Side-chain replacements in a nanobody designed against HypB

The target was the bacterial hydrogenase maturation factor HypB.

Target sequence: MEKVNDRLVQLEIDVLNANDKKAQQNREKFLNKHILALNLVSSPGSGKTTLLCKTIERISKDFKLAVIEGDQQTLNDAERIRATGCRAIQINTGEGCHLDAEMIDEACEKIKPEDRSILFIENVGNLVCPAAFDLGEDCKVVVLSVTEGEDKPIKYPDMFAASSVMLLNKIDLLPYLDFDVEKCKEYAKRVNPDIEIIEVSATKGTGMNEWIGWLKNRFSRLA

Starting nanobody, numbered sequentially along the chain: EVQLVESGGGVVQPGRSLRLSCAASGFEISKYTMHWVRQAPGKGLEWIGNINFFGFTNYNPSLKSLVTISRDDSTNTLYLQMNSLRAEDTAIYYCARLVIDPRRRARFYWGKGTLVTVSS

Predicted structure:
């Protein structure tokens, strides 16, 4: 009957809203415990894992930290993070190109982030899929390498629109590249006028103090 | 009122093609990133692809060669073309509007869904 089909369609719509509902539950849990949850997003090869490791090394004496690592096939990135001394858990997404809020909730039940801590979520290296799924994080941090195209903000506008800060990584390579930093910033600002942009070299340390300052400020303002 | 209504689903034989439509009302689809997402029986949501307000399309890498997303701004309609359909493509297909709120949070506004069954 048509009425039975309408009920089934309504049940499917309710299931679709489950990610957003779970994300809101995650967000409330993080805020109640003063946990700054950051969702690190990028394409492959951006240097996101190295940047995260260098970040952990600089702040681990000041903050309690935990890492949730999304990866499609390997444990390699989680092992790199554990080598810093930081607790990390890996979510194997299989063929999936993103994390979702249920995966974050399940990971948090295992790793149990401490009150007044920073939780880094290292998402799958994809500039498209992760933009569409709220995890309950405080904000997204998009990592873009100068070895990529400066037009990526307008090719992948949802990710840059959804991010609070862009870390423009590997700036030590600029003398060897035709990457137009000012054009990249223009594209990012066109998509998101409020995005903060921090130029860094994770391996050389350039700009890392500004990034760490941003983190500390965000943690103190966590409402 | 914002509404998204998918159509064009049904039973289709393996190897065939199918085009789904998503009629939007209450907003202009050209001003938002519009998505297609599916949910196979007993599985979670699988992102198919999008078309952003600059007109660029992006696809799930596993589906890229099998699908095409387009839109017609004059009829306010989003399309999903699917080719070489397989049994694992059986799912409810949803269109969705992505909204980024001032706190930089992504939220989907979902359509009602249309069932595609790939069966011999």
């Amino acid at each position: 009957m048509e009425k039975v089909n309408d009920r089934l369609v309504q049940l499917e719509i309710d299931v679709l809203n489950a990610n957003d509902k779970k994300a809101q539950q995650n967000r409330e849990k993080f805020l109640n415990k003063h946990i700054l949850a950051l969702n690190l997003v990028s394409s492959p090869g951006s240097g996101k894992t190295t940047l995260l490791c260098k970040t952990i090394e600089r702040i681990s004496k000041d903050f309690k930290l935990a890492v949730i690592e999304g990866d499609q096939q390997t444990l390699n990135d989680a092992e790199r993070i554990r080598a810093t001394g930081c607790r990390a858990i890996q979510i194997n997404t299989g063929e999936g190109c993103h994390l979702d809020a249920e995966m974050i909730d399940e990971a948090c039940e295992k790793i149990k982030p401490e009150d007044r801590s920073i939780l880094f979520i290292e998402n799958v290296g994809n500039l498209v899929c992760p933009a569409a799924f709220d995890l309950g994080e405080d904000c997204k941090v998009v990592v873009l390498s100068v070895t990529e195209g400066e037009d990526k903000p307008i090719k992948y506008p949802d990710m840059f629109a959804a991010s609070s800060v862009m870390l423009l990584n590997k700036i030590d390579l600029l003398p060897y590249l035709d990457f137009d930093v000012e054009k990249c910033k223009e594209y990012a600002k066109r998509v998101n006028p409020d995005i903060e942009i921090i130029e860094v070299s994770a391996t050389k340390g350039t700009g890392m103090n500004e990034w760490i300052g941003w983190l500390k400020n965000r943690f103190s303002r966590l409402a | 009122e914002v509404q998204l209504v998918e159509s064009g689903g049904g039973v289709v034989q393996p190897g065939r093609s199918l085009r789904l439509s998503c009629a939007a009302s209450g907003f202009e689809i050209s001003k938002y990133t519009m998505h297609w997402v599916r949910q196979a029986p007993g599985k979670g949501l699988e992102w198919i692809g999008n078309i952003n307000f600059f007109g660029f399309t992006n696809y799930n890498p596993s589906l890229k060669s099998l699908v095409t997303i387009s839109r017609d701004d004059s009829t306010n309609t989003l399309y999903l073309q699917m080719n070489s359909l397989r049994a694992e493509d059986t799912a409810i297909y949803y269109c969705a509007r992505l909204v980024i709120d001032p706190r930089r949070r992504a939220r989907f506004y979902w359509g009602k869904g249309t069932l595609v069954t790939v069966s011999s």

All structures and changes in binding were computed predictions, not laboratory measurements.

Step 1. F53→Q with A106→G was predicted to be highly beneficial for binding relative to the starting design. In CDR2, F53 had made no consistent contact, whereas Q53 rested against target P157. In CDR3, A106 had grazed target A131 and D134, and G106 grazed A131 and A132. The nanobody also shifted, so that its N52 gained a hydrogen bond to the backbone of target I154 and its W47 left target C129. Removing a methyl group may have let CDR3 settle differently, but neither replacement was tested alone. This variant became the template, the best design so far and the basis for further replacements.

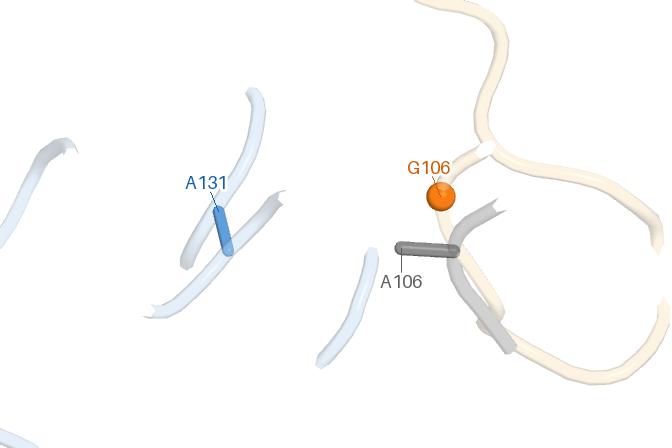
A106→G beside target A131, with the old side chain in gray, the new in orange and the target in blue. These views use one predicted model apiece and draw its polar contacts as dashes; the discussion ignores those that don't recur across predictions.

Step 2. N52→M with I100→Y, set against the template, left a large predicted advantage to the template. N52 in CDR2 had hydrogen-bonded to the backbone of target I154 and K155 and touched P157, while I100 in CDR3 had lain against target D158, A161 and A162. The variant could not be placed reliably on the target. Methionine lacks asparagine's hydrogen-bonding amide, and tyrosine may have been too bulky, so either could have been responsible.

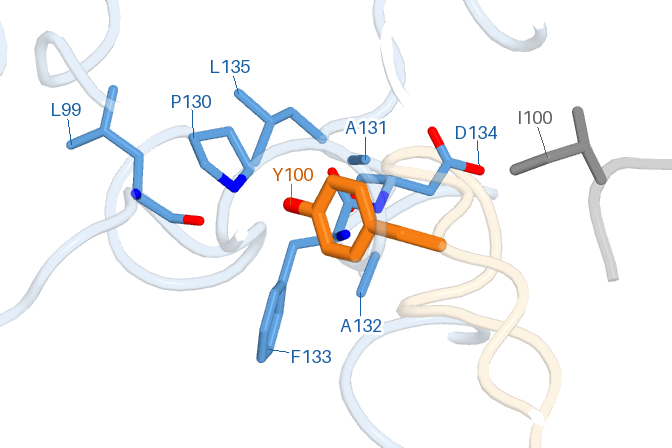
I100→Y, overlaid on the template's pose, near target L99 and P130 through L135.

Step 3. The Q53→Y variant gained predicted affinity and became the template. Both side chains lay against target P157, so the partner was unchanged. An aromatic ring offers a broad, flat face to proline and may have covered it better than flexible glutamine. Phenylalanine had not held this contact in the starting design, although that was before the pose shifted.

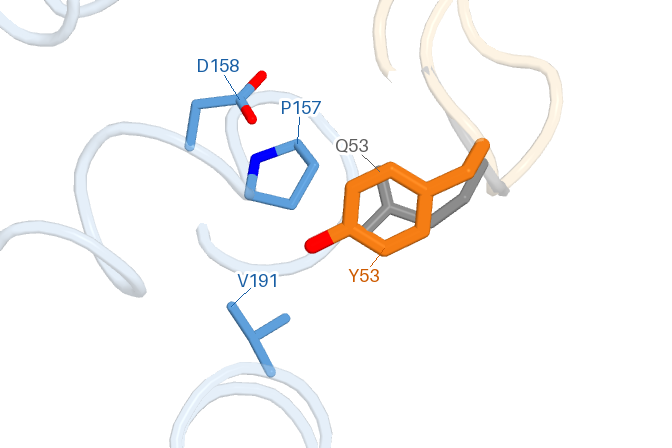
Q53→Y with target P157, D158 and V191.

Step 4. The F54→S variant was predicted to bind far less strongly than the template. F54 in CDR2 had nestled among target I154, P157, R190 and V191, whereas serine only brushed I154. Neighbouring binder residues N52 and F56 also lost contacts with target I154, and new contacts elsewhere did not compensate. This largely nonpolar patch apparently needed a large hydrophobic side chain.

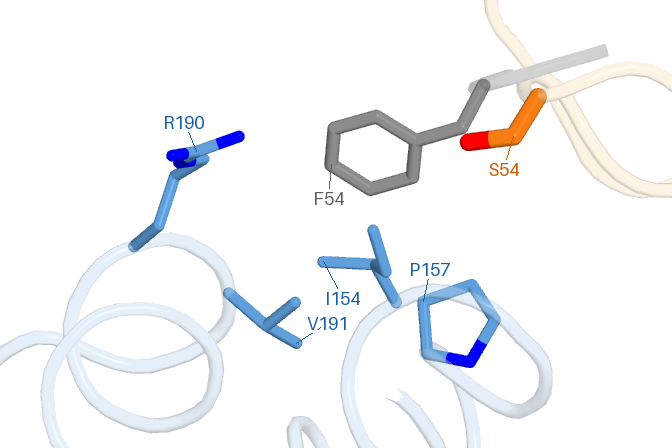
F54→S among target I154, P157, R190 and V191.

Step 5. The computed affinity conferred by T33→H, N58→V and R107→Q trailed far behind that of the template. T33 in CDR1 had hydrogen-bonded to target D158. N58 in CDR2 had touched target V128 and Y156 and bonded to the backbone of K155. R107 in CDR3 had formed a hydrogen bond with target N17 and a salt bridge with D20. No dependable complex emerged for the variant. Lost polar contacts or crowding by histidine were plausible causes, but could not be separated.

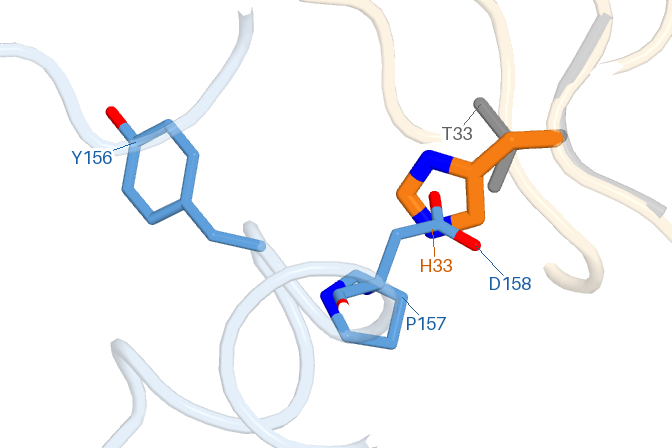
T33→H, overlaid on the template's pose, with target Y156, P157 and D158.

Step 6. Y53→F with R104→V was expected to be strongly detrimental to binding relative to the template. The first replacement removed a hydroxyl from the ring against target P157. The second removed a CDR3 arginine that had touched target A162, hydrogen-bonded to N192 and the backbone of A161, and formed a salt bridge with D194. Valine's side chain could supply none of those polar bonds, but the variant's placement was uncertain and neither change could be blamed alone.

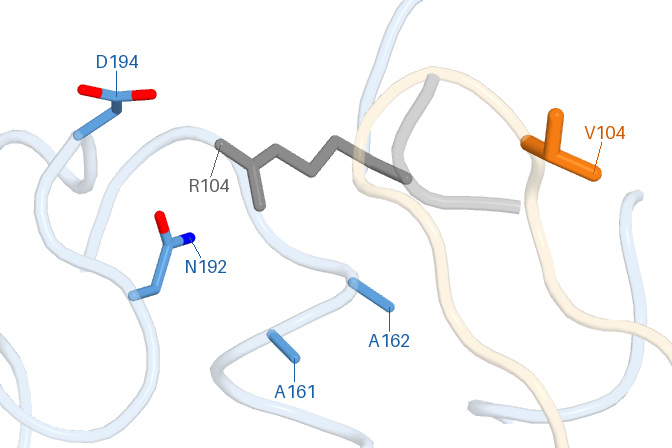
R104→V, overlaid on the template's pose, with target A161, A162, N192 and D194.

Step 7. I100→V against the template gave a wide advantage in modelled binding to the template. Valine, one carbon smaller, kept contact with target A161 and A162 but no longer reached D158. Binder R107 also lost its salt bridge with target D20. In this background, the smaller side chain may have left CDR3 less well seated.

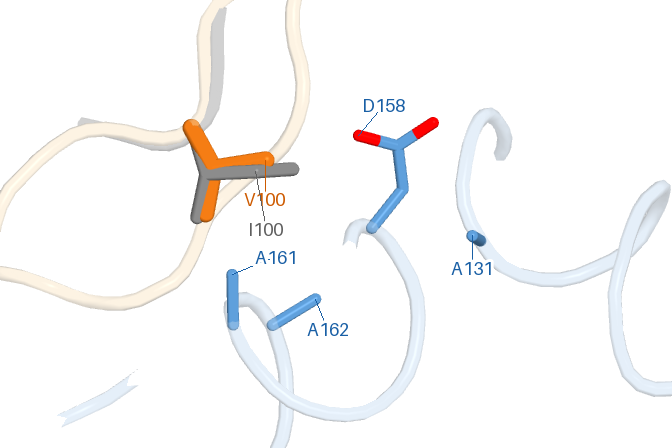
I100→V with target A131, D158, A161 and A162.

Step 8. The variant carrying N52→Y, I100→Y and R107→N lost much of its predicted affinity, and its position on the target was unresolved. It gave up the amide that bonded to the backbone of target I154 and K155, and the arginine that reached target N17 and D20. As in step 2, it also put tyrosine where isoleucine had fitted against target D158, A161 and A162. Both steps suggested little tolerance for larger side chains at binder position 52, position 100 or both.

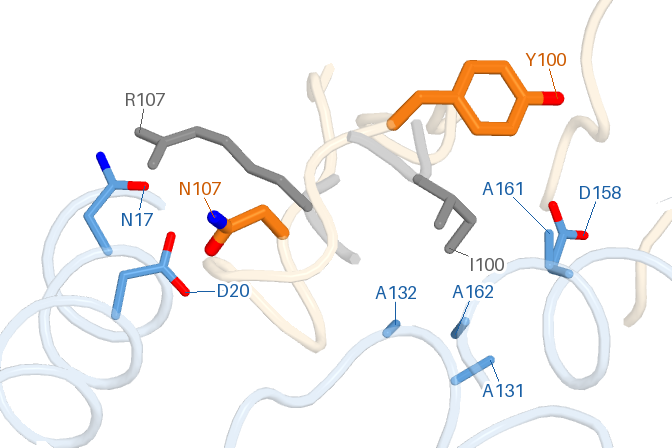
I100→Y and R107→N, overlaid on the template's pose, with target N17, D20, D158, A161 and A162.

Step 9. The variant with T33→S, L98→F and I100→V was predicted to bind more strongly than the template, and replaced it. S33 kept the hydrogen bond to target D158, and binder H35 added another. In CDR3, F98 retained leucine's contacts with target A132 and D158 and also reached A131, while V100 touched only target A161. Framework residues I92 and Y94 gained contacts with target E12 and L16, respectively. Since valine alone had fared badly in step 7, its companions apparently compensated, perhaps because the larger ring filled nearby space.

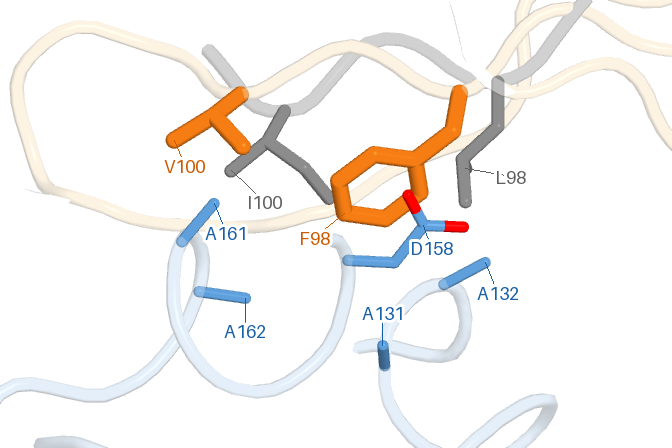
L98→F and I100→V with target A131, A132, D158, A161 and A162.

Step 10. The modelled affinity conferred by G106→Y fell far short of the template's. Glycine had only skimmed target A131 through D134 and A162. Tyrosine pressed against all of these and target K140, and hydrogen-bonded to E137, K140 and the backbone of F133 and D134. However, binder Y94, F98 and R104 lost their packing against target L16, A132 and N192, respectively. The bulky ring probably made its own contacts at the expense of the wider fit.

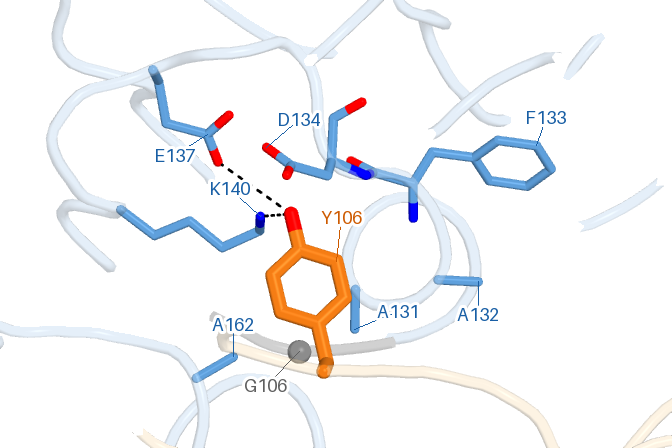
G106→Y with target A131 through D134, E137, K140 and A162.

Step 11. V100→I was predicted to be about neutral for binding, and the template kept valine. Isoleucine added a contact with target A162 to the one with A161, without evident benefit. The carbon that had mattered so much in step 7 thus seemed dispensable once the binder carried S33 and F98.

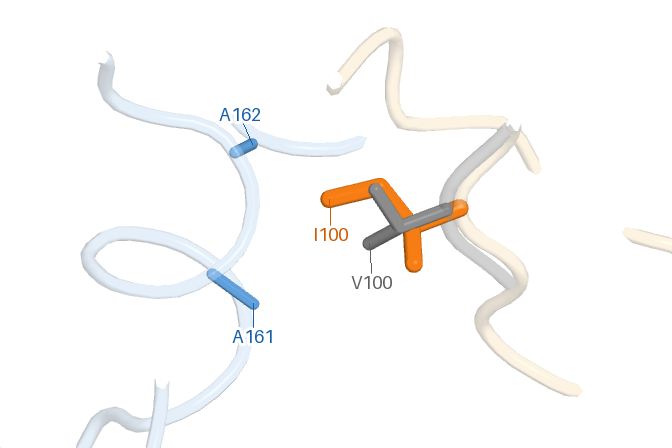
V100→I with target A161 and A162.

Step 12. Y53→P with G106→A, compared with the template, left the predicted advantage with the template. Proline made no lasting contact where tyrosine had covered target P157, while alanine rested on target A132, which glycine had only skimmed. Loss of the aromatic contact was a reasonable explanation, although a strained CDR2 or the added methyl group could also have contributed.

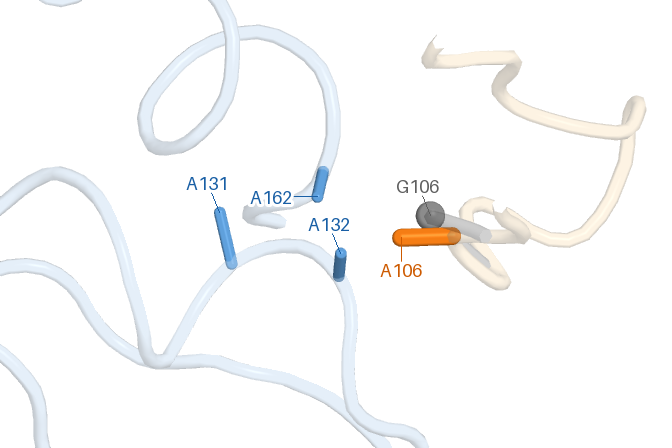
G106→A with target A131, A132 and A162.

Step 13. The F98→P variant suffered a large loss of predicted affinity relative to the template. F98 had lain against target A131, A132 and D158, and with proline in its place no trustworthy arrangement of the complex was found. Proline removed the aromatic surface and, by restricting the backbone, may also have distorted the base of CDR3.

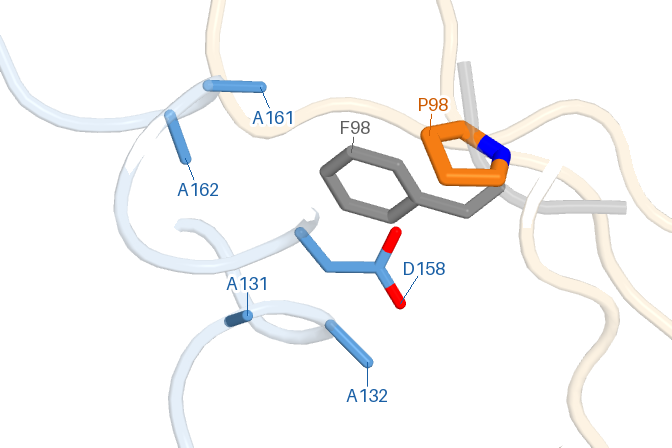
F98→P with target A131, A132, D158, A161 and A162.

Step 14. The variant with N58→L and R104→T was expected to bind about as strongly as the template, which was retained. Leucine kept the contact with target Y156 but lost those with V128 and the K155 backbone. Threonine merely brushed target D134, giving up arginine's bonds to A161, N192 and D194. The contacts did not explain the tie, which cautioned against attributing the losses in steps 5 and 6 simply to the missing bonds of binder N58 and R104.

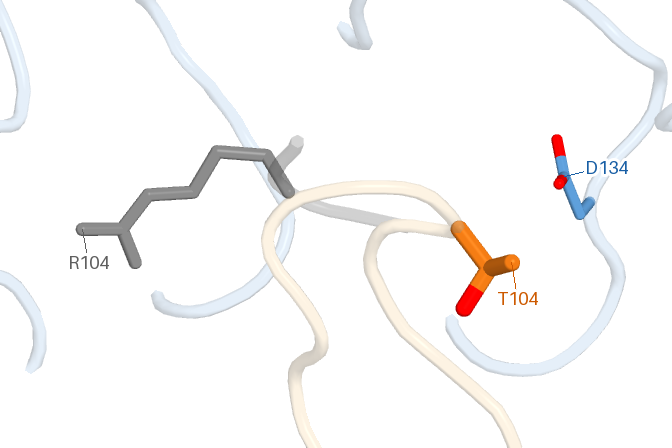
R104→T near target D134, with the template overlaid on the variant's pose.

The best design overall was the variant from step 9, predicted to bind far more strongly than the start. It carried T33→S, F53→Y, L98→F, I100→V and A106→G.

Final sequence: EVQLVESGGGVVQPGRSLRLSCAASGFEISKYSMHWVRQAPGKGLEWIGNINYFGFTNYNPSLKSLVTISRDDSTNTLYLQMNSLRAEDTAIYYCARFVVDPRRRGRFYWGKGTLVTVSS

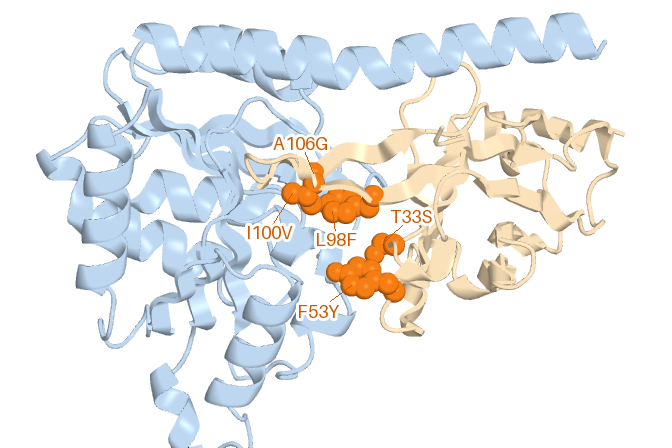
The final complex, with the target in pale blue, the binder in pale orange and side chains that differ from the start as orange spheres.

The predictions favored a binder that covered the target surface around P157 and A132 with aromatic rings and offered hydrogen bonds to target D158. On the binder, this meant tyrosine at 53 and phenylalanine at 54 and 98, with a small hydroxyl-bearing residue at 33 alongside H35. Position 100 suited isoleucine, or valine when S33 and F98 were present, and position 106 suited glycine. Binder N52 against the target backbone and R107 opposite target D20 were retained, though neither was tested alone, whereas binder N58 and R104 could be exchanged together for leucine and threonine at little predicted cost.

The predictions disfavored a small polar residue at binder position 54, proline at 98 and a bulky ring at 106, as well as combinations that enlarged both 52 and 100. Side chains that fitted with their neighbours appeared to matter more than additional contacts.